Tuning an antibody against a Rieske domain protein

The target is a Rieske domain-containing protein from the bacterial candidate phyla, and the sequence used here may be just one domain of it. The site is mostly strands and loops, mixing acidic side chains with nonpolar surface and exposed backbone. The binder is an antibody Fv, with a heavy (VH) and a light (VL) variable domain.

Target sequence: MARVKVLELAALPPGQAALVSVEGQDVALFHRGNEIFAIGNTCPHQGGNLADGFIEGTIVTCPLHGWEFDLPSGACMTIPGESVPRYAVTVEDGAVFLEEAP

Starting design: VH: QVQLQQSGPRLVRPSQTLSLTCAISGDSVSGAVIYESWIRQSPSRGLEWLGRTLHTDEQLNDYAVSVKSRITVNPDTSRNQFTLQLNSVTPEDTALYYCARKEMYGVNNRQIIKFYWGQGTLVTVSS VL: QSALTQPASVSGSPGQSITISCTGTSSDIGANKTVNWYQQHPDKAPKVLLYEVSKRPSGVSSRFSGSKSGNTASLTISGLQAEDQADYHCSSKTTSNTFVFGGGTKLTVL

In silico complex, binder last:
Amino acid sequence: MARVKVLELAALPPGQAALVSVEGQDVALFHRGNEIFAIGNTCPHQGGNLADGFIEGTIVTCPLHGWEFDLPSGACMTIPGESVPRYAVTVEDGAVFLEEAP
Amino acid sequence: QVQLQQSGPRLVRPSQTLSLTCAISGDSVSGAVIYESWIRQSPSRGLEWLGRTLHTDEQLNDYAVSVKSRITVNPDTSRNQFTLQLNSVTPEDTALYYCARKEMYGVNNRQIIKFYWGQGTLVTVSS
Amino acid sequence: QSALTQPASVSGSPGQSITISCTGTSSDIGANKTVNWYQQHPDKAPKVLLYEVSKRPSGVSSRFSGSKSGNTASLTISGLQAEDQADYHCSSKTTSNTFVFGGGTKLTVL
Repeated sequence: MARVKVLELAALPPGQAALVSVEGQDVALFHRGNEIFAIGNTCPHQGGNLADGFIEGTIVTCPLHGWEFDLPSGACMTIPGESVPRYAVTVEDGAVFLEEAP
Repeated sequence: QVQLQQSGPRLVRPSQTLSLTCAISGDSVSGAVIYESWIRQSPSRGLEWLGRTLHTDEQLNDYAVSVKSRITVNPDTSRNQFTLQLNSVTPEDTALYYCARKEMYGVNNRQIIKFYWGQGTLVTVSS
Repeated sequence: QSALTQPASVSGSPGQSITISCTGTSSDIGANKTVNWYQQHPDKAPKVLLYEVSKRPSGVSSRFSGSKSGNTASLTISGLQAEDQADYHCSSKTTSNTFVFGGGTKLTVL
């Protein structure tokens, strides 16, 4: 529940992704346009790393088997009902913060 | 270097099943995520996306609502091909059918996406 | 009937710039949706010209650029050349994880 600084904004330029660890959980960050999205990094299918995924608009495709996830919601587009955790992102004073896992 | 070559009948009778094959030649990058799609084109409807599958043994499909009850797209990884099956055709299914392939992979932390299209197969549905 | 609206035709002279629009609803083209553009010469398969609104695949000239504002995506062709005479289509991915196309635009180079 506590807000945690995870990286400097300069370390995540627009169009890029980064992997961070928060309270033992791997979280993938994506800088899309003027927003940063944060979702659980582990694809529920077979453990693919979403931070390494292929990004189109606000969809990330898992690099192992092609499951697609909506970045704003964490919902899986490929298998309705599946999802990854979503995190709230705050940017203050050039730093990126995450809050609460769902 | 990846090339898509289409084959299948050019005339199908109403109520029958339209079956098309798209054969893939050339080597794709190892470990790529691959989507394989069918699109058709007619003067009255223009381009119309029909459906897609992942090119793996774990078949996962998305289909256009207009054909969802009649369509199957199947990968055939052992023969490096994928197929379209459209059941219960009517003259409104007359169109130029294309297969297409999207490959996604990474090279040195860069995302690469490649697109390939078959040559098209004109299929006429009439009695 | 196409889910995305494009002008039926546009024209331009060699060396000029032209823009082709593609308009849909917020669920088709809104701020977080991606848009692809395709070039199709007569009797040929479509070729992906742009994906994700503005990204060019390898081998596509920088004369082709794309943008999106509100519910309208735009393809701009600068330095118009005779070989640019073709049909141009847009597409978007729906919220149902399907794809829809525009009706197409015939570009004539005069």

Numbering runs sequentially along each chain, without an antibody numbering scheme. Binder residues are marked VH or VL, and unmarked residues belong to the target, whose site includes F54, E56, E68 and the loop around P63. Every structure and outcome here reflects a prediction model's reading of the interface, and none is a laboratory measurement. Each variant is compared with the working design, the best one up to that point.

The first variant is VL E52M, in CDR-L2. The glutamate forms a salt bridge with target R32, rests against E56 and hydrogen bonds to the backbone of G57. Predicted affinity decreases, and the starting design stays. The complex cannot be modelled reliably, but an uncharged methionine would presumably give up both polar contacts.

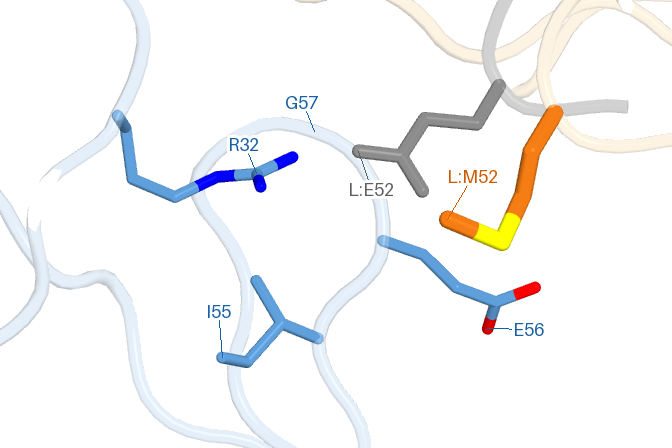
VL E52M, with the old side chain in gray, the new one in orange, and target R32, I55, E56 and G57 in blue. Here and below, any dashes link polar atoms that lie close in one sampled model; some don't hold up in repeat predictions, and the text doesn't count them.

VH V33A shortens a CDR-H1 side chain that sits against target F54, P63 and G66. Predicted affinity decreases, so valine remains. No dependable binding geometry emerges, though alanine may simply be too small to cover this largely nonpolar patch.

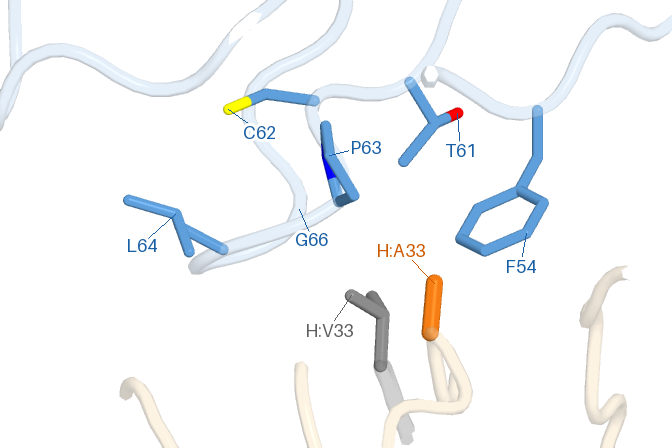
VH V33A beside target F54, P63 and G66.

Next, VH R52I comes with VH Y105L. The arginine, in CDR-H2, makes a salt bridge with target E68, while the tyrosine, in CDR-H3, only grazes F54. The pair decreases predicted affinity and is dropped. The antibody's placement becomes uncertain. Losing the salt bridge is a plausible cause, but the effects of the two mutations cannot be separated.

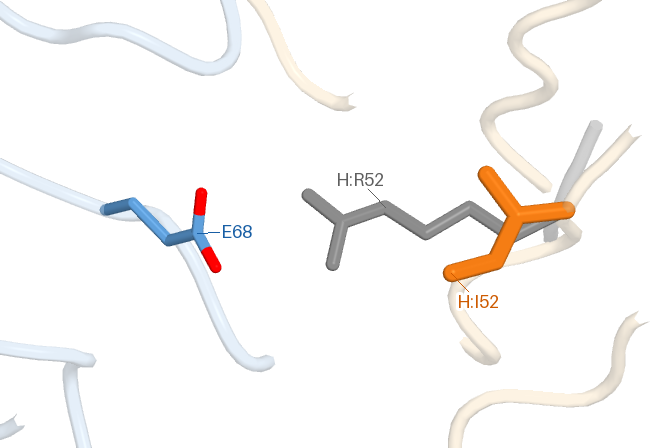
VH R52I and target E68.

In CDR-H3, VH K102L replaces a lysine that pairs with the negative charge of target E56. Predicted affinity decreases sharply, and the lysine is kept. There is no trustworthy structure to inspect, but leucine probably leaves that carboxylate without a partner.

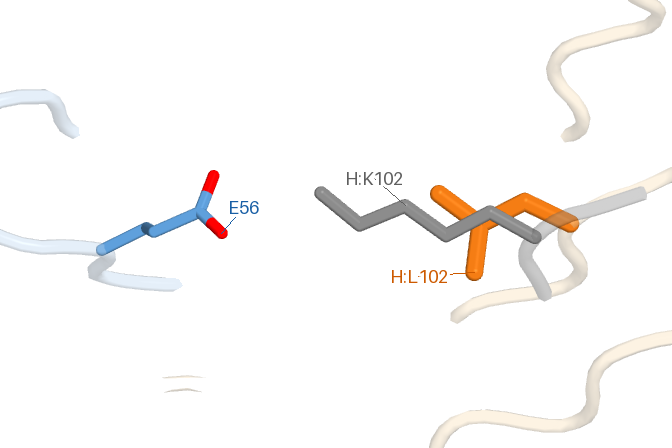
VH K102L and target E56.

VH V33I adds one carbon to the valine lying against target F54, P63 and G66. Predicted affinity increases, and this becomes the working design. Isoleucine keeps those contacts and also reaches H65. Taken with the alanine result, this suggests that the position benefits from a little more nonpolar bulk.

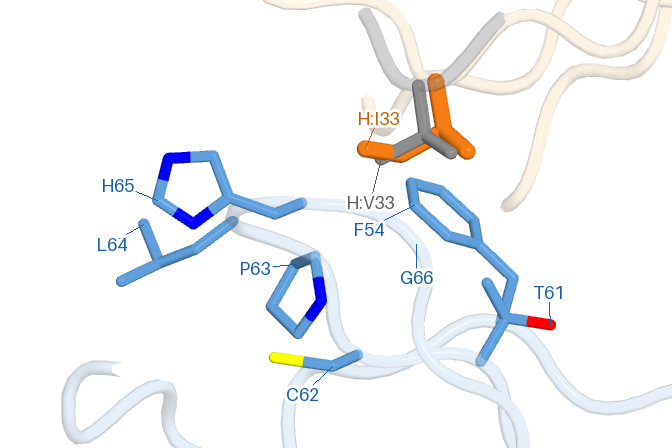
VH V33I among target F54, P63, H65 and G66.

Nearby in CDR-H1, VH Y35H replaces a tyrosine that hydrogen bonds to the backbone of target G66 and leans on E68. The result is a large decrease in predicted affinity, so tyrosine stays. The model cannot place this variant with confidence. Histidine is also aromatic and polar, but it may be too short to reach the partners available to the tyrosine hydroxyl.

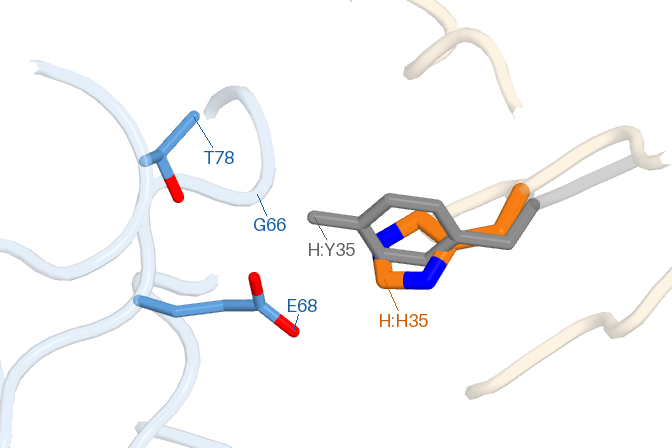
VH Y35H near target G66, E68 and T78.

VH G106K puts a long side chain on a CDR-H3 glycine that just brushes target F54. Predicted affinity increases greatly, and the mutation joins VH V33I in the working design. The lysine lies against F54 and hydrogen bonds to the backbones of D52 and G53. Both parts of the side chain appear useful, with the hydrocarbon stem covering the ring and the amino tip meeting backbone carbonyls.

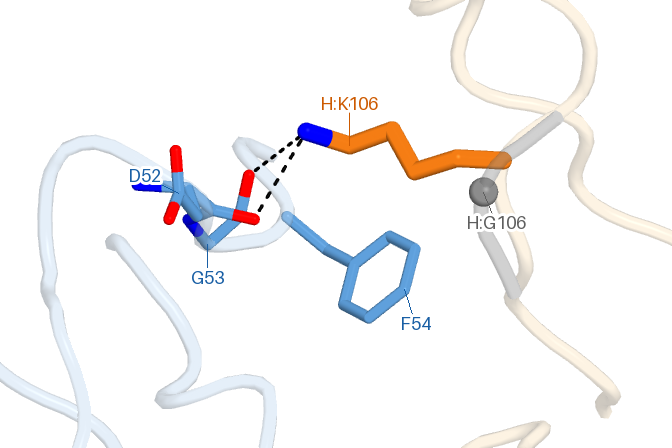
VH G106K with target D52, G53 and F54.

Another variant combines VH K102R with VL N97L. The lysine forms the salt bridge to target E56, and the asparagine, in CDR-L3, hydrogen bonds to E68 and touches M77. Predicted affinity decreases steeply, and neither mutation is kept. Arginine preserves the salt bridge, while leucine retains M77 but loses the bond to E68. VH L54 also loses contact with G66. The missing bond, the bulkier arginine or both could be responsible.

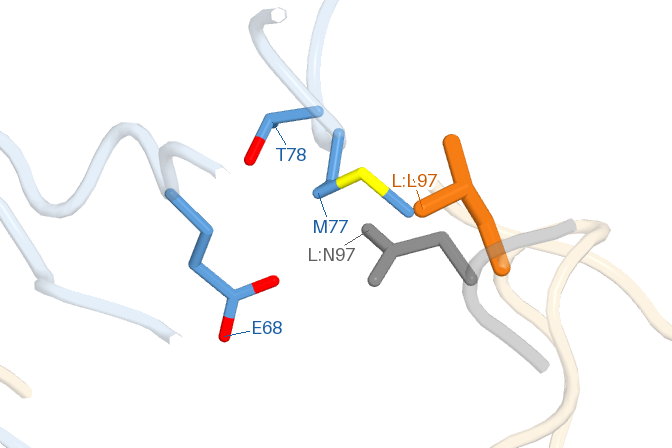
VL N97L near target E68, M77 and T78.

VL N97I changes only that asparagine, with its bond to target E68 and its contact with M77. Predicted affinity decreases, leaving the working design as it is. Isoleucine still meets M77 but cannot hydrogen bond to E68, which suggests that a bulky nonpolar group is a poor substitute for an amide beside this carboxylate.

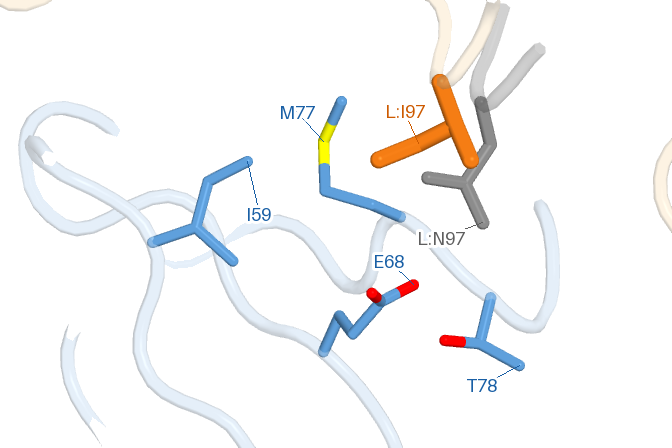
VL N97I with target I59, E68, M77 and T78.

VH N109G removes a CDR-H3 side chain that has no consistent contact with the target. Predicted affinity is essentially unchanged, and the mutation is not carried forward. Glycine makes no lasting contact either, so this position probably contributes little to the interface.

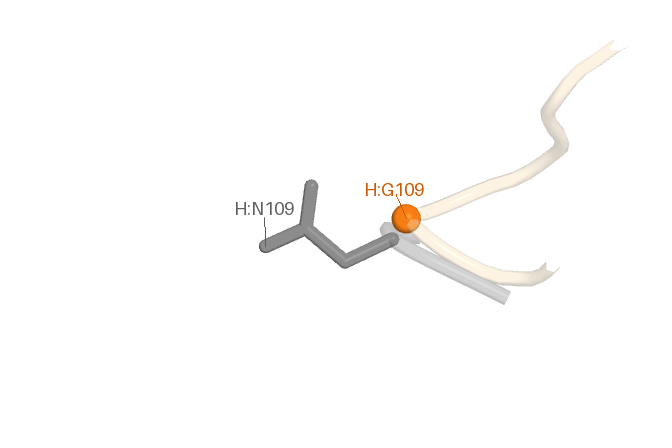
VH N109G, with no target residue near enough to draw.

VL T34Y and VL N97G come together. The threonine, in CDR-L1, lightly touches target E56 and I59, while the asparagine engages E68 and M77. Predicted affinity holds about level, and the working design stands. Glycine loses the E68 bond and most of the M77 contact, but tyrosine settles against E56, VH L60 reaches I79 and VL K33 meets G57. These gains may offset a loss, although neither mutation is tested alone.

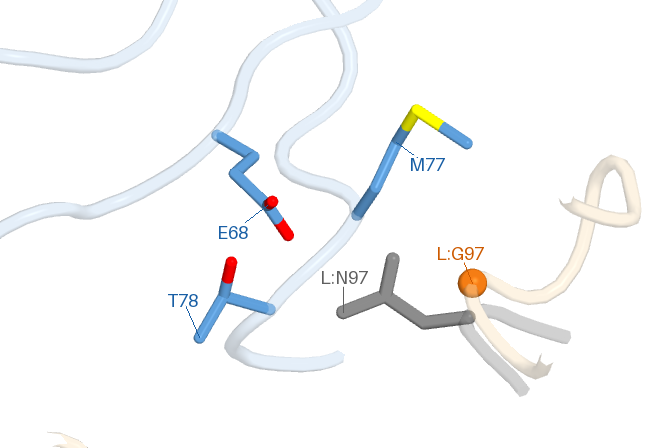
VL N97G alongside target E68, M77 and T78.

VH I113L, at a CDR-H3 isoleucine resting on target E56, is paired with VL N97D, at the asparagine bonded to E68. Together they decrease predicted affinity and are set aside. Leucine keeps the E56 contact, aspartate keeps M77, and VL N32 gains a hydrogen bond to E35, but the bond to E68 disappears. Placing one acid beside another is a likely cost, though the leucine may also contribute.

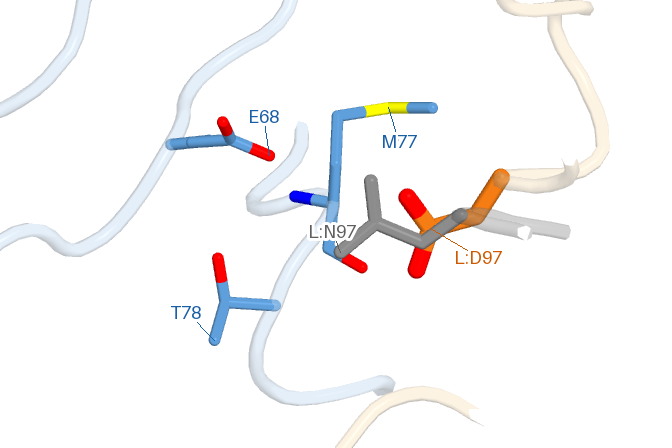
VL N97D beside target E68, M77 and T78.

VH R52D reverses the charge of the CDR-H2 arginine that pairs with target E68. Predicted affinity decreases markedly, so arginine remains. Aspartate finds no stable partner, and hydrogen bonds from VL N97 to E68 and from VH E58 to H45 are lost. New ones form from VH Y35 to E68 and from VH D57 to H45 and Q46, but they apparently cannot make up for the missing positive charge.

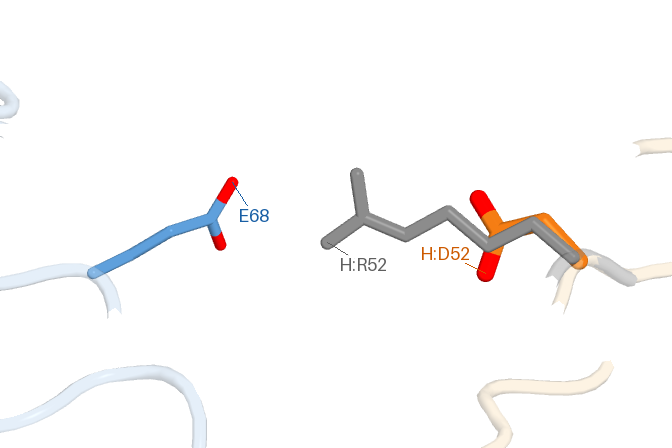
VH R52D and target E68.

VH T56K in CDR-H2 and VL P57S in CDR-L2 alter two residues without persistent target contacts. Predicted affinity increases, and both enter the working design. The lysine now lies against target L64, while the serine still has no regular contact. VH D57 touches and hydrogen bonds to H65, VH Y35 switches its bond from G66 to E68, and VH I33 loses H65 and G66. The new CDR-H2 contacts could explain the gain, but neither mutation can be credited individually.

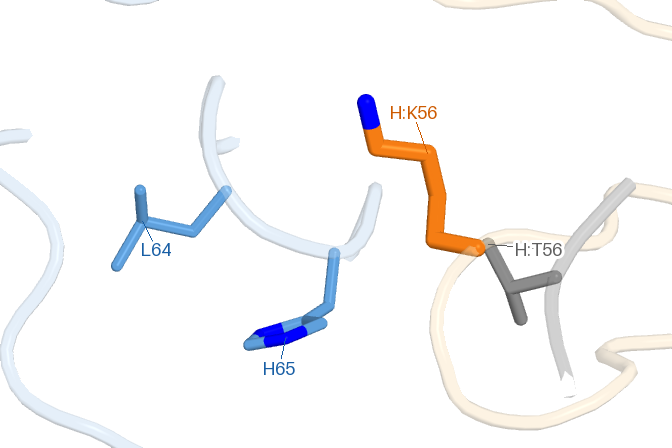
VH T56K near target L64 and H65.

VH L60D changes a CDR-H2 leucine that sits on target T78, and it comes with VL T94A, at a CDR-L3 threonine that skims M77. A decrease in predicted affinity follows, and the pair is dropped. Aspartate keeps T78 and adds a hydrogen bond to W67, while alanine has no steady contact. VH I33 regains H65 and G66, and VH Y35 its bond to G66, but VH D57 loses H65 and VH M104 loses E56. Partly burying a charge may cost more than the new bond returns, though the contacts do not settle the cause.

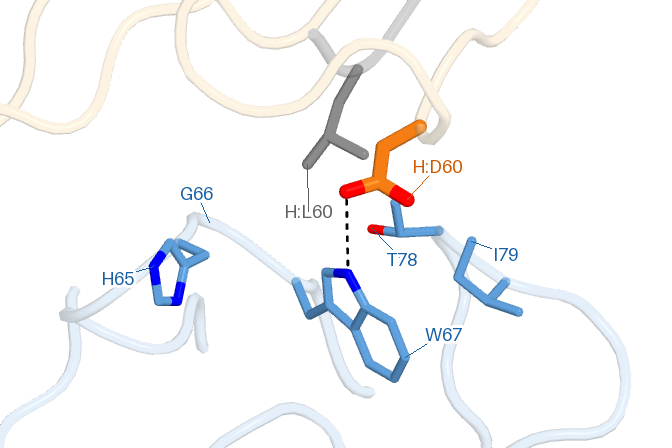
VH L60D among target H65, G66, W67, T78 and I79.

VH Q111H replaces a CDR-H3 glutamine that lies on target F54 and hydrogen bonds to the backbone of I55. Predicted affinity decreases substantially, and glutamine stays. Histidine still touches F54 but misses the backbone bond. Among other shifts, VH K106 loses its bond to G53 and VH M104 its contact with E56. The rigid ring probably cannot position a polar group as the flexible glutamine does.

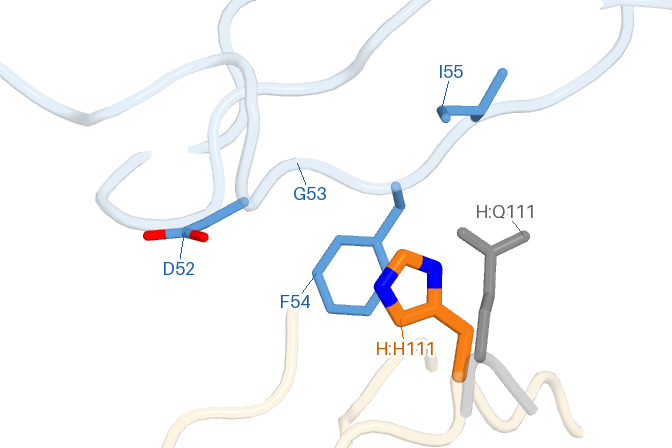
VH Q111H with target D52, G53, F54 and I55.

The best design overall carries VH V33I, VH T56K, VH G106K and VL P57S. Its predicted affinity is far higher than that of the starting design, and its interface is modelled with confidence.

Final design: VH: QVQLQQSGPRLVRPSQTLSLTCAISGDSVSGAIIYESWIRQSPSRGLEWLGRTLHKDEQLNDYAVSVKSRITVNPDTSRNQFTLQLNSVTPEDTALYYCARKEMYKVNNRQIIKFYWGQGTLVTVSS VL: QSALTQPASVSGSPGQSITISCTGTSSDIGANKTVNWYQQHPDKAPKVLLYEVSKRSSGVSSRFSGSKSGNTASLTISGLQAEDQADYHCSSKTTSNTFVFGGGTKLTVL

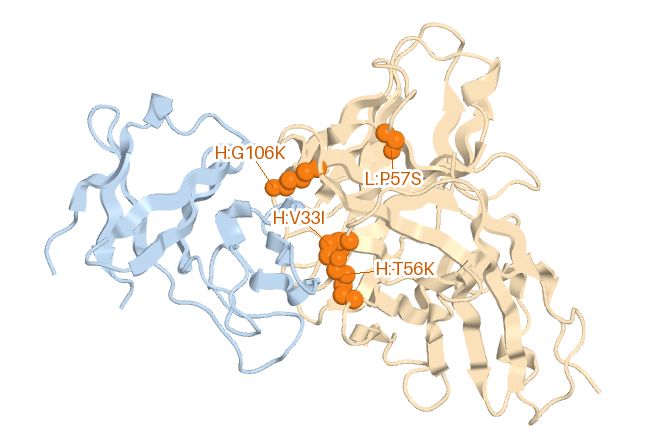
The whole final complex, with the target in pale blue, the binder in pale orange and the side chains that differ from the start as orange spheres.

The predictions favor a binder that complements this target's charges, with VH K102 opposite E56, VH R52 opposite E68 and VL E52 opposite R32. E68 also takes a salt bridge from VL K93 and hydrogen bonds from VH Y35 and VL N97. Around F54, they favor nonpolar bulk at VH I33 and long, flexible side chains at VH K106 and VH Q111, which cover the ring while bonding to nearby backbone. Contacts from VH K56 and VH D57 to L64 and H65 may add to this.

The predictions disfavor removing or reversing the paired charges, shrinking VH position 33, and substituting histidine for VH Y35 or VH Q111. Variants with a bulky nonpolar or acidic residue at VL position 97, beside target E68, also rank lower, though only isoleucine is tested there on its own.